# Reshaping a nanobody against Galdieria Pcc1

A tryptophan on a helix of the transcription factor Pcc1, from Galdieria, offered a broad aromatic face to the third binding loop of a nanobody. This 119-residue single-domain antibody was varied by one or two substitutions at a time, and each design was compared with the best so far, the incumbent. All structures and binding outcomes here were predicted by computer rather than measured.

Target sequence: MESESSTWPCYEEHWVPFASPDLALVALKSIQADPELRPNQVKRILSVQDNSLHVQLYAKDERALRMALQSLQQMIYVVQTAITWFSTDYWKTAA

Starting nanobody: QVQLVESGGGLVQPGGSLRLSCAASGSLARAKLVGWYRQAPGEQRESVASMLLTIPSRYADSVKGRFTISRDNAKNTVALQMNSLKPEDTAVYYCHAVRFSPRGAVEYWGQGTQVTVSS

Backbone model:
């Protein structure tokens, strides 16, 4: 008899702060535009709470959770970098 | 490798309108930041309008209320609607896109399209 689970036993949540709720929303929309790579192994729920991006990750096992976290951390870093570029206008610094 | 190609430039009278379009050879969905810059002869290149993903939009003070940036990832294009054009808007306009990765940012520039505003 093989064991089975109808649940996602591995779970982690994070809050990622941004300078404003509008920027947290930009982050949410940017990450949601990238499809979940392994939807049968990971469930990813993103929301905005105040100026923070709230991240909830459910995974079938610890390896899937770790891989999803690493991928998400890379996506968040990319968005934070893009926000920094957006906040720094070339024409303001070239004056 | 992404290549950007601008179109829609030309000669227009003051008060007129133009719509610039930028087409990409690769998917613009991966370029989280897109924008338009311009450069007049003897001037530094300046940011005109920028857009993070699909969220509006930063504009140079000199163009606010007159120019509108938009993005269509399905058509793989970025556009700049330019209304109430002035002689001071005369410049070469460049499409700009930035892809970000954990290793850094990669910028892509078009070759430019000339906009001339004169009577």

Residues are numbered sequentially along each chain, not by an antibody scheme, and the binding loops are called CDR1, CDR2 and CDR3.

At the start, the target's Trp85 lay against Leu33 of CDR1 and Val98, Phe100, Ala105 and Glu107 of CDR3. Its neighbor Phe86 met Leu33 and the CDR2 residues Ser50, Leu52 and Arg58. On another stretch of the target, Val26, Ser30 and Asp34 were within reach of CDR1 or CDR2.

## Tyr59→Arg + Phe100→Trp

Tyr59→Arg in CDR2 with Phe100→Trp in CDR3 was expected to reduce affinity. Tyr59 had made no steady contact, whereas Phe100 had rested on the target's Thr81, Ala82 and Trp85. A larger ring may have fitted poorly there, but the variant could not be placed with confidence, and neither change was tested alone.

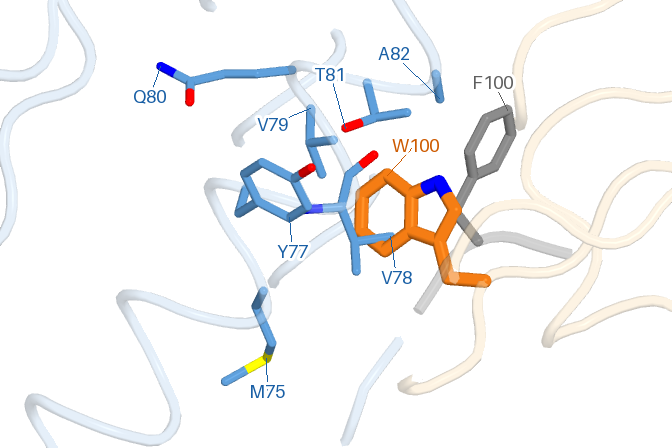
Phe100→Trp near the target's Val78, Thr81 and Ala82, with the old side chain gray, the new one orange and target residues blue. Here and below, any dashes link polar atoms that lie close in one sampled model; only those that persist from model to model count as bonds in the text.

## Ile55→Val + Glu107→Tyr

Predicted affinity fell with Ile55→Val in CDR2 and Glu107→Tyr in CDR3. Ile55 had touched the target's Val26, and Glu107 had lain against Trp85. Valine shortens a hydrophobic contact, while tyrosine replaces a flexible acid with a bulky ring. No reliable pose emerged to show which mattered.

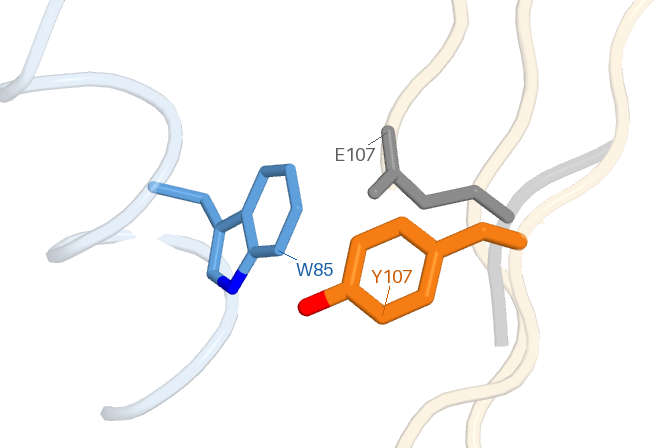
Glu107→Tyr beside the target's Trp85.

## Phe100→Gln + Glu107→Met

Two CDR3 substitutions, Phe100→Gln + Glu107→Met, were together expected to weaken binding. Both original residues had contacted the target's Trp85. Glutamine lacks the flat nonpolar face of phenylalanine, a plausible cost, though the binding mode was uncertain and methionine may have contributed.

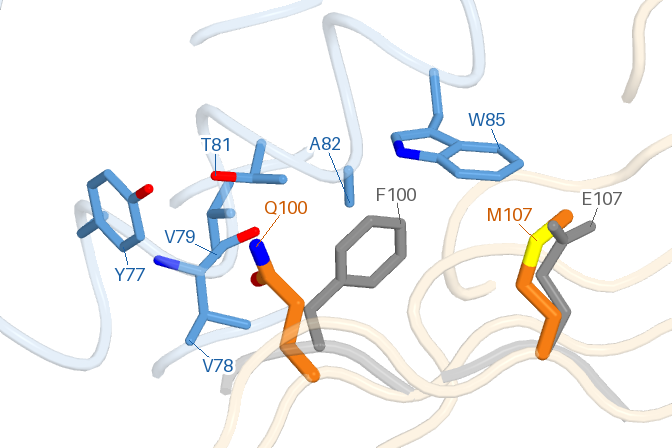
Phe100→Gln + Glu107→Met with the target's Thr81, Ala82 and Trp85.

## Leu52→Ser

On its own, Leu52→Ser in CDR2 lowered the expected affinity. Leucine had covered the target's Ala82, Ile83 and Phe86, a wholly nonpolar patch. The variant had no dependable pose, but a small, polar serine would probably leave that surface poorly filled.

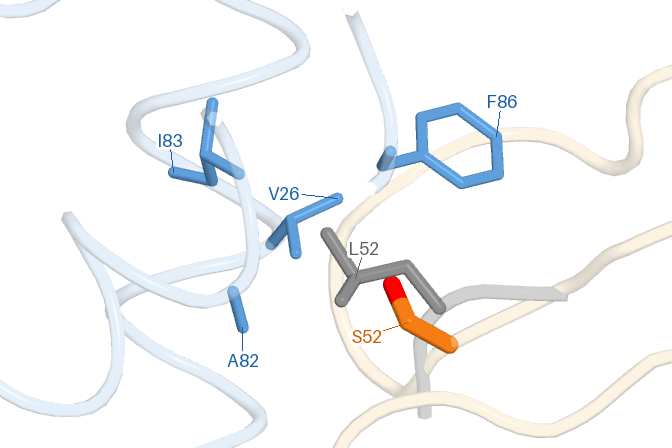
Leu52→Ser among the target's Val26, Ala82, Ile83 and Phe86.

## Thr54→Asp

Thr54→Asp, also in CDR2, was expected to enhance affinity. Threonine had made no lasting contact, whereas aspartate formed a salt bridge with the target's Lys29. Elsewhere, the nanobody's Pro102 gained contact with Val78, and its framework Ser47 lost contact with Trp91. Pairing an unused position with an opposite charge was the likeliest source of the gain, and this design became the incumbent.

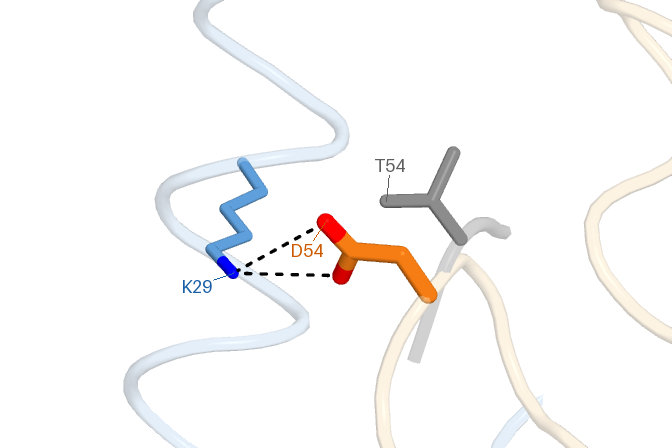
Thr54→Asp beside the target's Lys29.

## Asp54→Glu + Phe100→Gly

A large predicted loss of affinity followed Asp54→Glu + Phe100→Gly, so Asp54 was kept. Glutamate preserves the charge that had paired with the target's Lys29, at a longer reach. Glycine removes the entire side chain that had covered Thr81, Ala82 and Trp85. That looked like the harsher change, but the two were not separated and the complex was poorly defined.

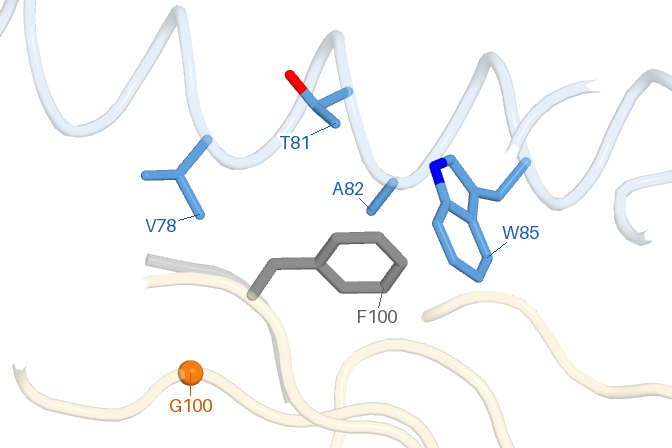
Phe100→Gly near the target's Thr81, Ala82 and Trp85.

## Phe100→Tyr

Phe100→Tyr alone was expected to reduce affinity sharply. It added only a hydroxyl to the ring that had sat on the target's Thr81, Ala82 and Trp85. The site may have lacked room or a hydrogen-bond partner for that group, though no trustworthy pose confirmed it. With the tryptophan, glutamine and glycine designs, this suggested a close fit to phenylalanine itself.

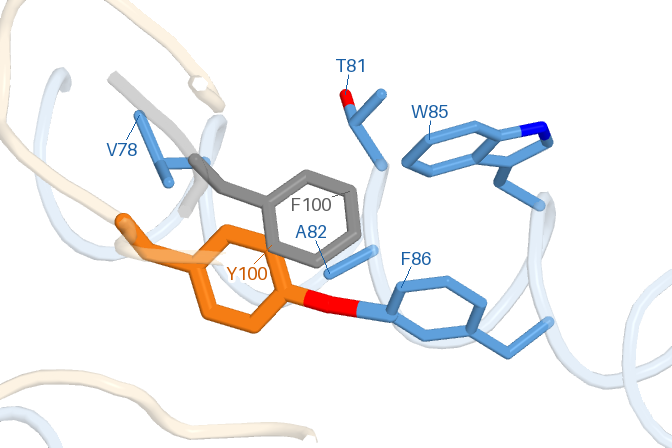
Phe100→Tyr with the target's Val78, Thr81, Ala82, Trp85 and Phe86.

## Ser57→Asn + Arg58→Phe

The CDR2 pair Ser57→Asn + Arg58→Phe lowered predicted affinity. Ser57 had no steady partner, but Arg58 had leaned on the target's Phe86 and hydrogen-bonded to the backbone of Phe86 and Ser87. The nanobody now adopted a different pose, with Asn57 on Trp91 and Phe58 on Tyr90. A phenylalanine side chain cannot donate those hydrogen bonds, so the new contacts may have come at the cost of an anchor.

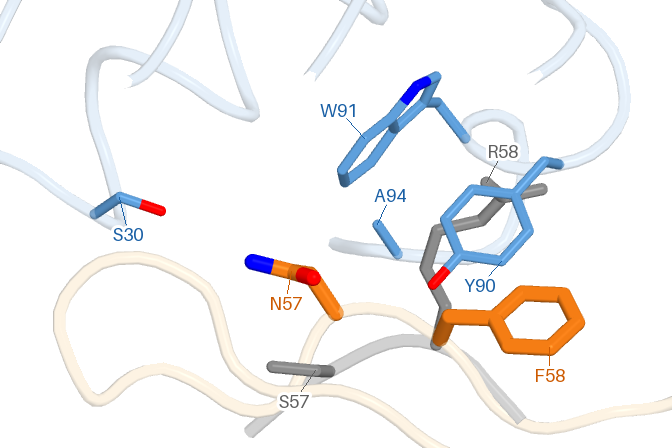
Ser57→Asn + Arg58→Phe with the target's Tyr90 and Trp91.

## Leu53→Gly + Glu107→Met

Binding was expected to be much weaker with Leu53→Gly in CDR2 and Glu107→Met in CDR3. Leu53 had rested on the target's Val26 and Ser30, and Glu107 on Trp85. Glycine strips away packing and loosens a loop, but the variant's placement was unresolved and methionine could not be cleared.

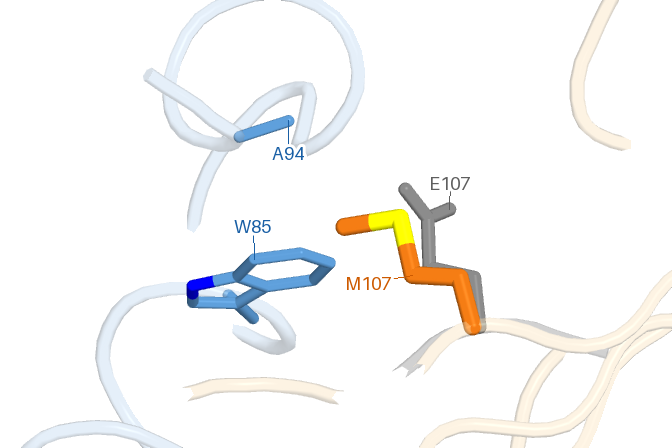
Glu107→Met with the target's Trp85 and Ala94.

## Met51→Lys + Ser101→Met

Met51→Lys in CDR2 with Ser101→Met in CDR3 left expected affinity essentially unchanged. Before and after, position 51 only grazed the target's Phe86 and position 101 only grazed Val78, which may explain the tolerance. The nanobody's Arg58 gained packing on Ser87, while its Lys32 lost a hydrogen bond to Ser30. Neither substitution was carried forward.

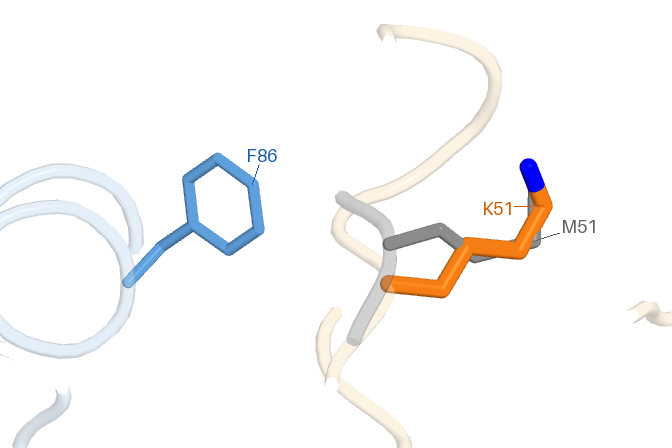
Met51→Lys near the target's Phe86.

## Ser50→Glu

The single CDR2 substitution Ser50→Glu was expected to cut affinity severely. Serine had just brushed the target's Phe86. Although the variant found no convincing pose, a reasonable inference is that a carboxylate was costly to shield from water beside this aromatic surface.

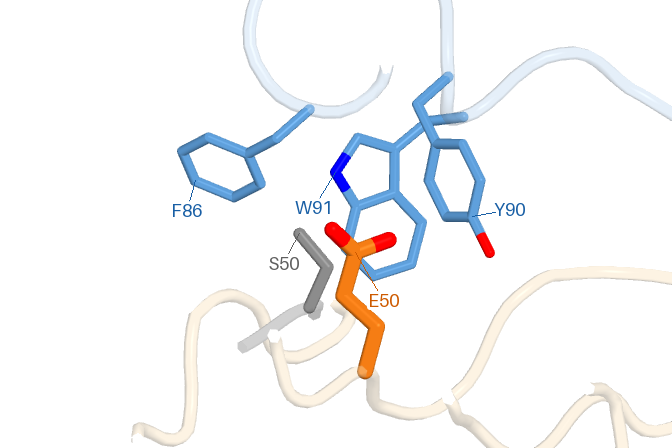
Ser50→Glu near the target's Phe86, Tyr90 and Trp91.

## Ser57→His

Predicted affinity dropped steeply with Ser57→His. The serine had made no steady contact and the variant could not be positioned reliably, so contacts did not explain the result. The larger side chain may have disturbed the shape of CDR2.

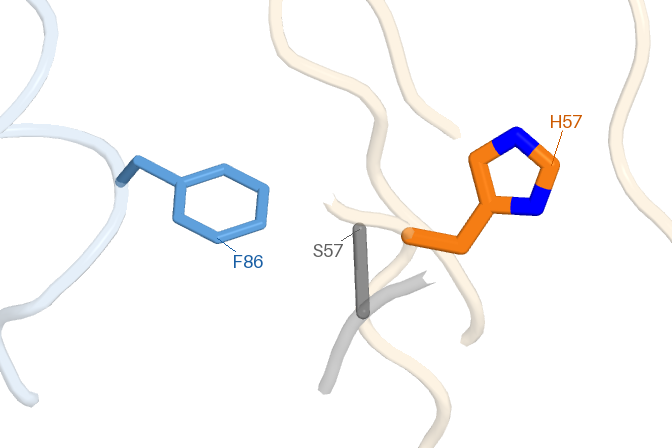
Ser57→His with the target's Phe86.

## Ser57→Tyr + Glu107→Asp

Ser57→Tyr + Glu107→Asp was expected to reduce affinity greatly. Tyrosine put a ring at a position with no steady partner, and aspartate shortened the side chain that had lain on the target's Trp85. The geometry was uncertain, although the histidine design had suggested that bulk at position 57 could be enough to do harm.

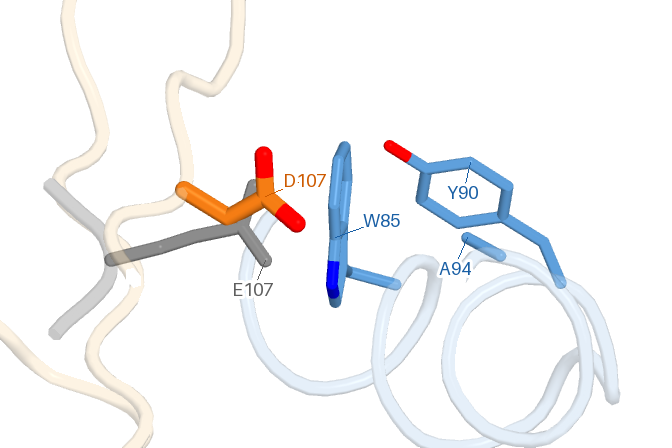
Glu107→Asp near the target's Trp85 and Tyr90.

## Ser57→Met + Ala105→Arg

Combining Ser57→Met with Ala105→Arg in CDR3 gave much lower predicted affinity. Position 57 again grew larger, and a long, charged arginine replaced the methyl group that had touched the target's Trp85. Either could have caused crowding, and no clear pose distinguished them.

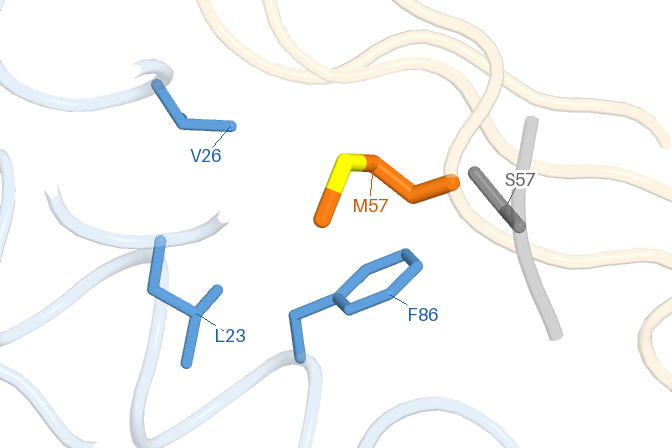
Ser57→Met with the target's Leu23, Val26 and Phe86.

## Lys32→Leu + Ser50→Leu

Lys32→Leu in CDR1 together with Ser50→Leu in CDR2 was expected to enhance affinity. Position 32 exchanged a hydrogen bond to the target's Ser30 for packing on Ala82. Position 50 went from skimming Phe86 to sitting against both Phe86 and Trp91, and the nanobody's Arg45 gained contact with Ala95.

Both leucines brought nonpolar side chains to nonpolar surfaces, a likely reason why leucine was accommodated at position 50 where glutamate had not been. The pair shared the credit and entered the incumbent.

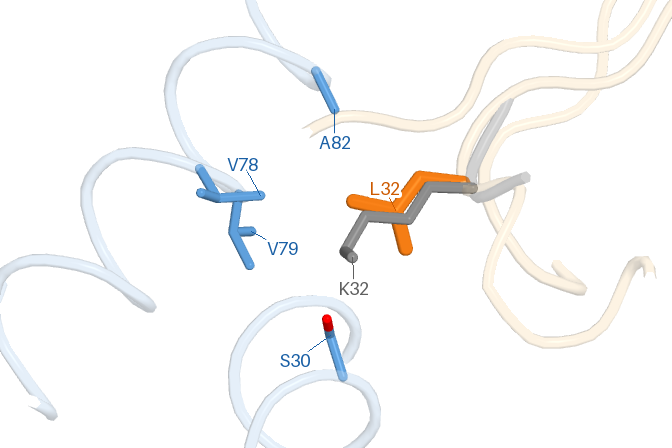
Lys32→Leu among the target's Ser30, Val78, Val79 and Ala82.

## Leu50→Ser + Arg58→Lys

Expected affinity held about level with Leu50→Ser + Arg58→Lys. Serine kept contact with the target's Trp91 but gave up Phe86. Lysine preserved arginine's packing on Phe86 and its hydrogen bonds to the backbone of Phe86 and Ser87. It lost the Trp91 contact, but gained a salt bridge with Asp89 and no longer sat close to the like-charged Lys92.

Better electrostatics may have offset lost packing, or both changes may have been minor. The incumbent retained Leu50 and Arg58.

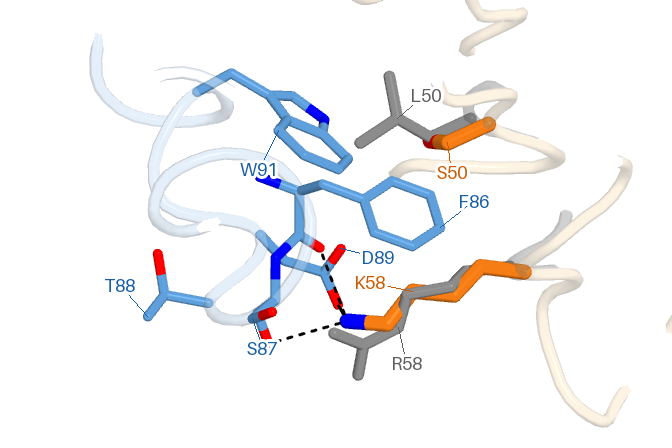
Leu50→Ser + Arg58→Lys with the target's Phe86, Ser87, Asp89 and Trp91.

## Pro56→Leu + Tyr59→Phe

The CDR2 substitutions Pro56→Leu + Tyr59→Phe were expected to enhance affinity greatly. Proline had made no steady contact, whereas leucine settled against the target's Asp22, Leu23 and Phe86. The neighboring Ile55 also gained contact with Leu25 and Lys29. Position 59 only grazed Trp91 with either ring.

The contacts pointed to Leu56, which bridged two helical stretches of the target and may have freed the loop from proline's backbone constraint. It was never tested alone, however, and both substitutions passed into the incumbent.

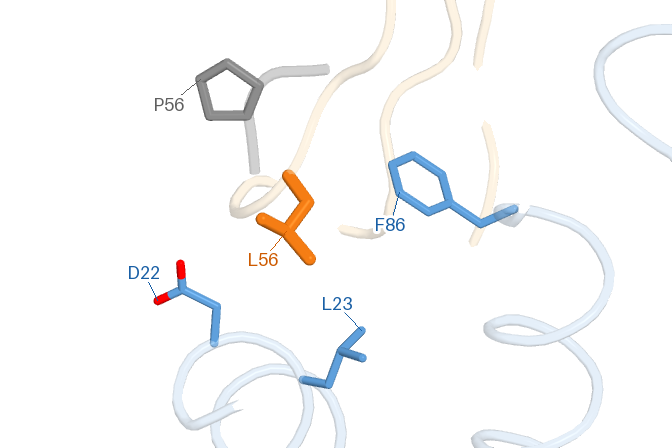
Pro56→Leu against the target's Asp22, Leu23 and Phe86.

## Arg30→Asn + Glu107→Phe

Little change in affinity was predicted for Arg30→Asn in CDR1 with Glu107→Phe in CDR3. Asparagine gave up a salt bridge to the target's Asp34 and found no steady partner. Phenylalanine stayed on Trp85 and replaced glutamate's hydrogen bond to Tyr90 with packing on that residue. The nanobody's Tyr37 also reached Trp91, and its Arg58 gained a hydrogen bond to the backbone of Thr88. Gains and losses may have balanced, and the incumbent stood.

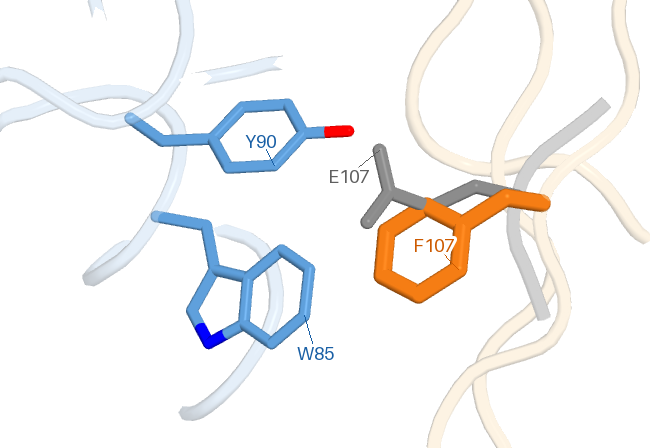
Glu107→Phe beside the target's Trp85 and Tyr90.

## Leu52→Lys + Ser101→Arg

Leu52→Lys + Ser101→Arg was expected to weaken binding substantially. Leu52 had nestled among the target's Val26, Ala82, Ile83 and Phe86, while Ser101 had scarcely reached Val78. The variant lacked a credible pose, and the arginine's share was unknown. Still, a charge in that nonpolar patch was the likelier problem, consistent with the earlier result for serine at position 52.

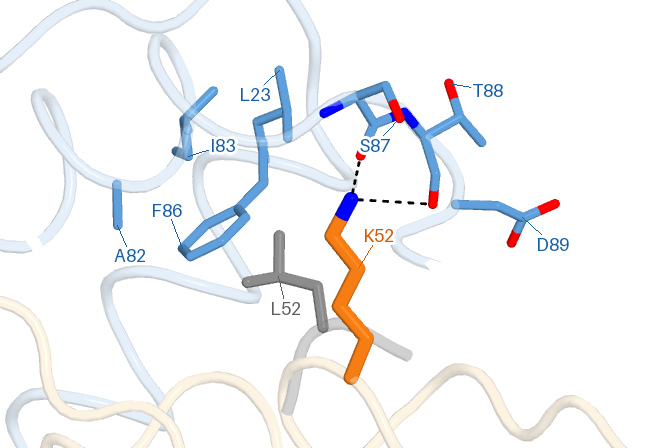
Leu52→Lys near the target's Ala82, Ile83 and Phe86.

## What the predictions favored on Pcc1

The best design carried Lys32→Leu + Ser50→Leu + Thr54→Asp + Pro56→Leu + Tyr59→Phe. Its interface was modelled with confidence, and its expected affinity was far above that of the starting nanobody.

Final nanobody: QVQLVESGGGLVQPGGSLRLSCAASGSLARALLVGWYRQAPGEQRESVALMLLDILSRFADSVKGRFTISRDNAKNTVALQMNSLKPEDTAVYYCHAVRFSPRGAVEYWGQGTQVTVSS

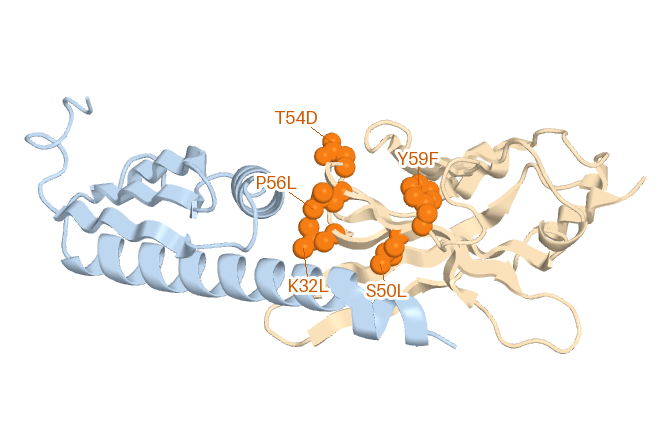
The whole final complex, with the target pale blue, the nanobody pale orange and the side chains that differ from the start as orange spheres.

The predictions favored nonpolar cover around the target's Trp85 and Phe86. The clearest needs were phenylalanine at nanobody position 100, over Thr81, Ala82 and Trp85, and leucine at 52, over Val26, Ala82, Ile83 and Phe86. Leu33, Val98 and Ala105 completed the cover on Trp85, while Leu53 and Ile55 lay on Val26. Leucines at 32, 50 and 56 extended the interface to Ala82, Trp91 and Leu23 respectively, though each arrived as half of a pair.

Among polar contacts, the predictions favored aspartate at 54, facing the target's Lys29, and a basic hydrogen-bond donor at 58, arginine or possibly lysine, facing the backbone of Phe86 and Ser87. Position 107 accommodated glutamate or, in one paired design, phenylalanine against Trp85 and Tyr90.

The changes to avoid, on this computed evidence, were polar or charged residues at 52, an acid at 50, replacement of Phe100 even by tyrosine, and enlargement of Ser57 despite its lack of steady contact with the target.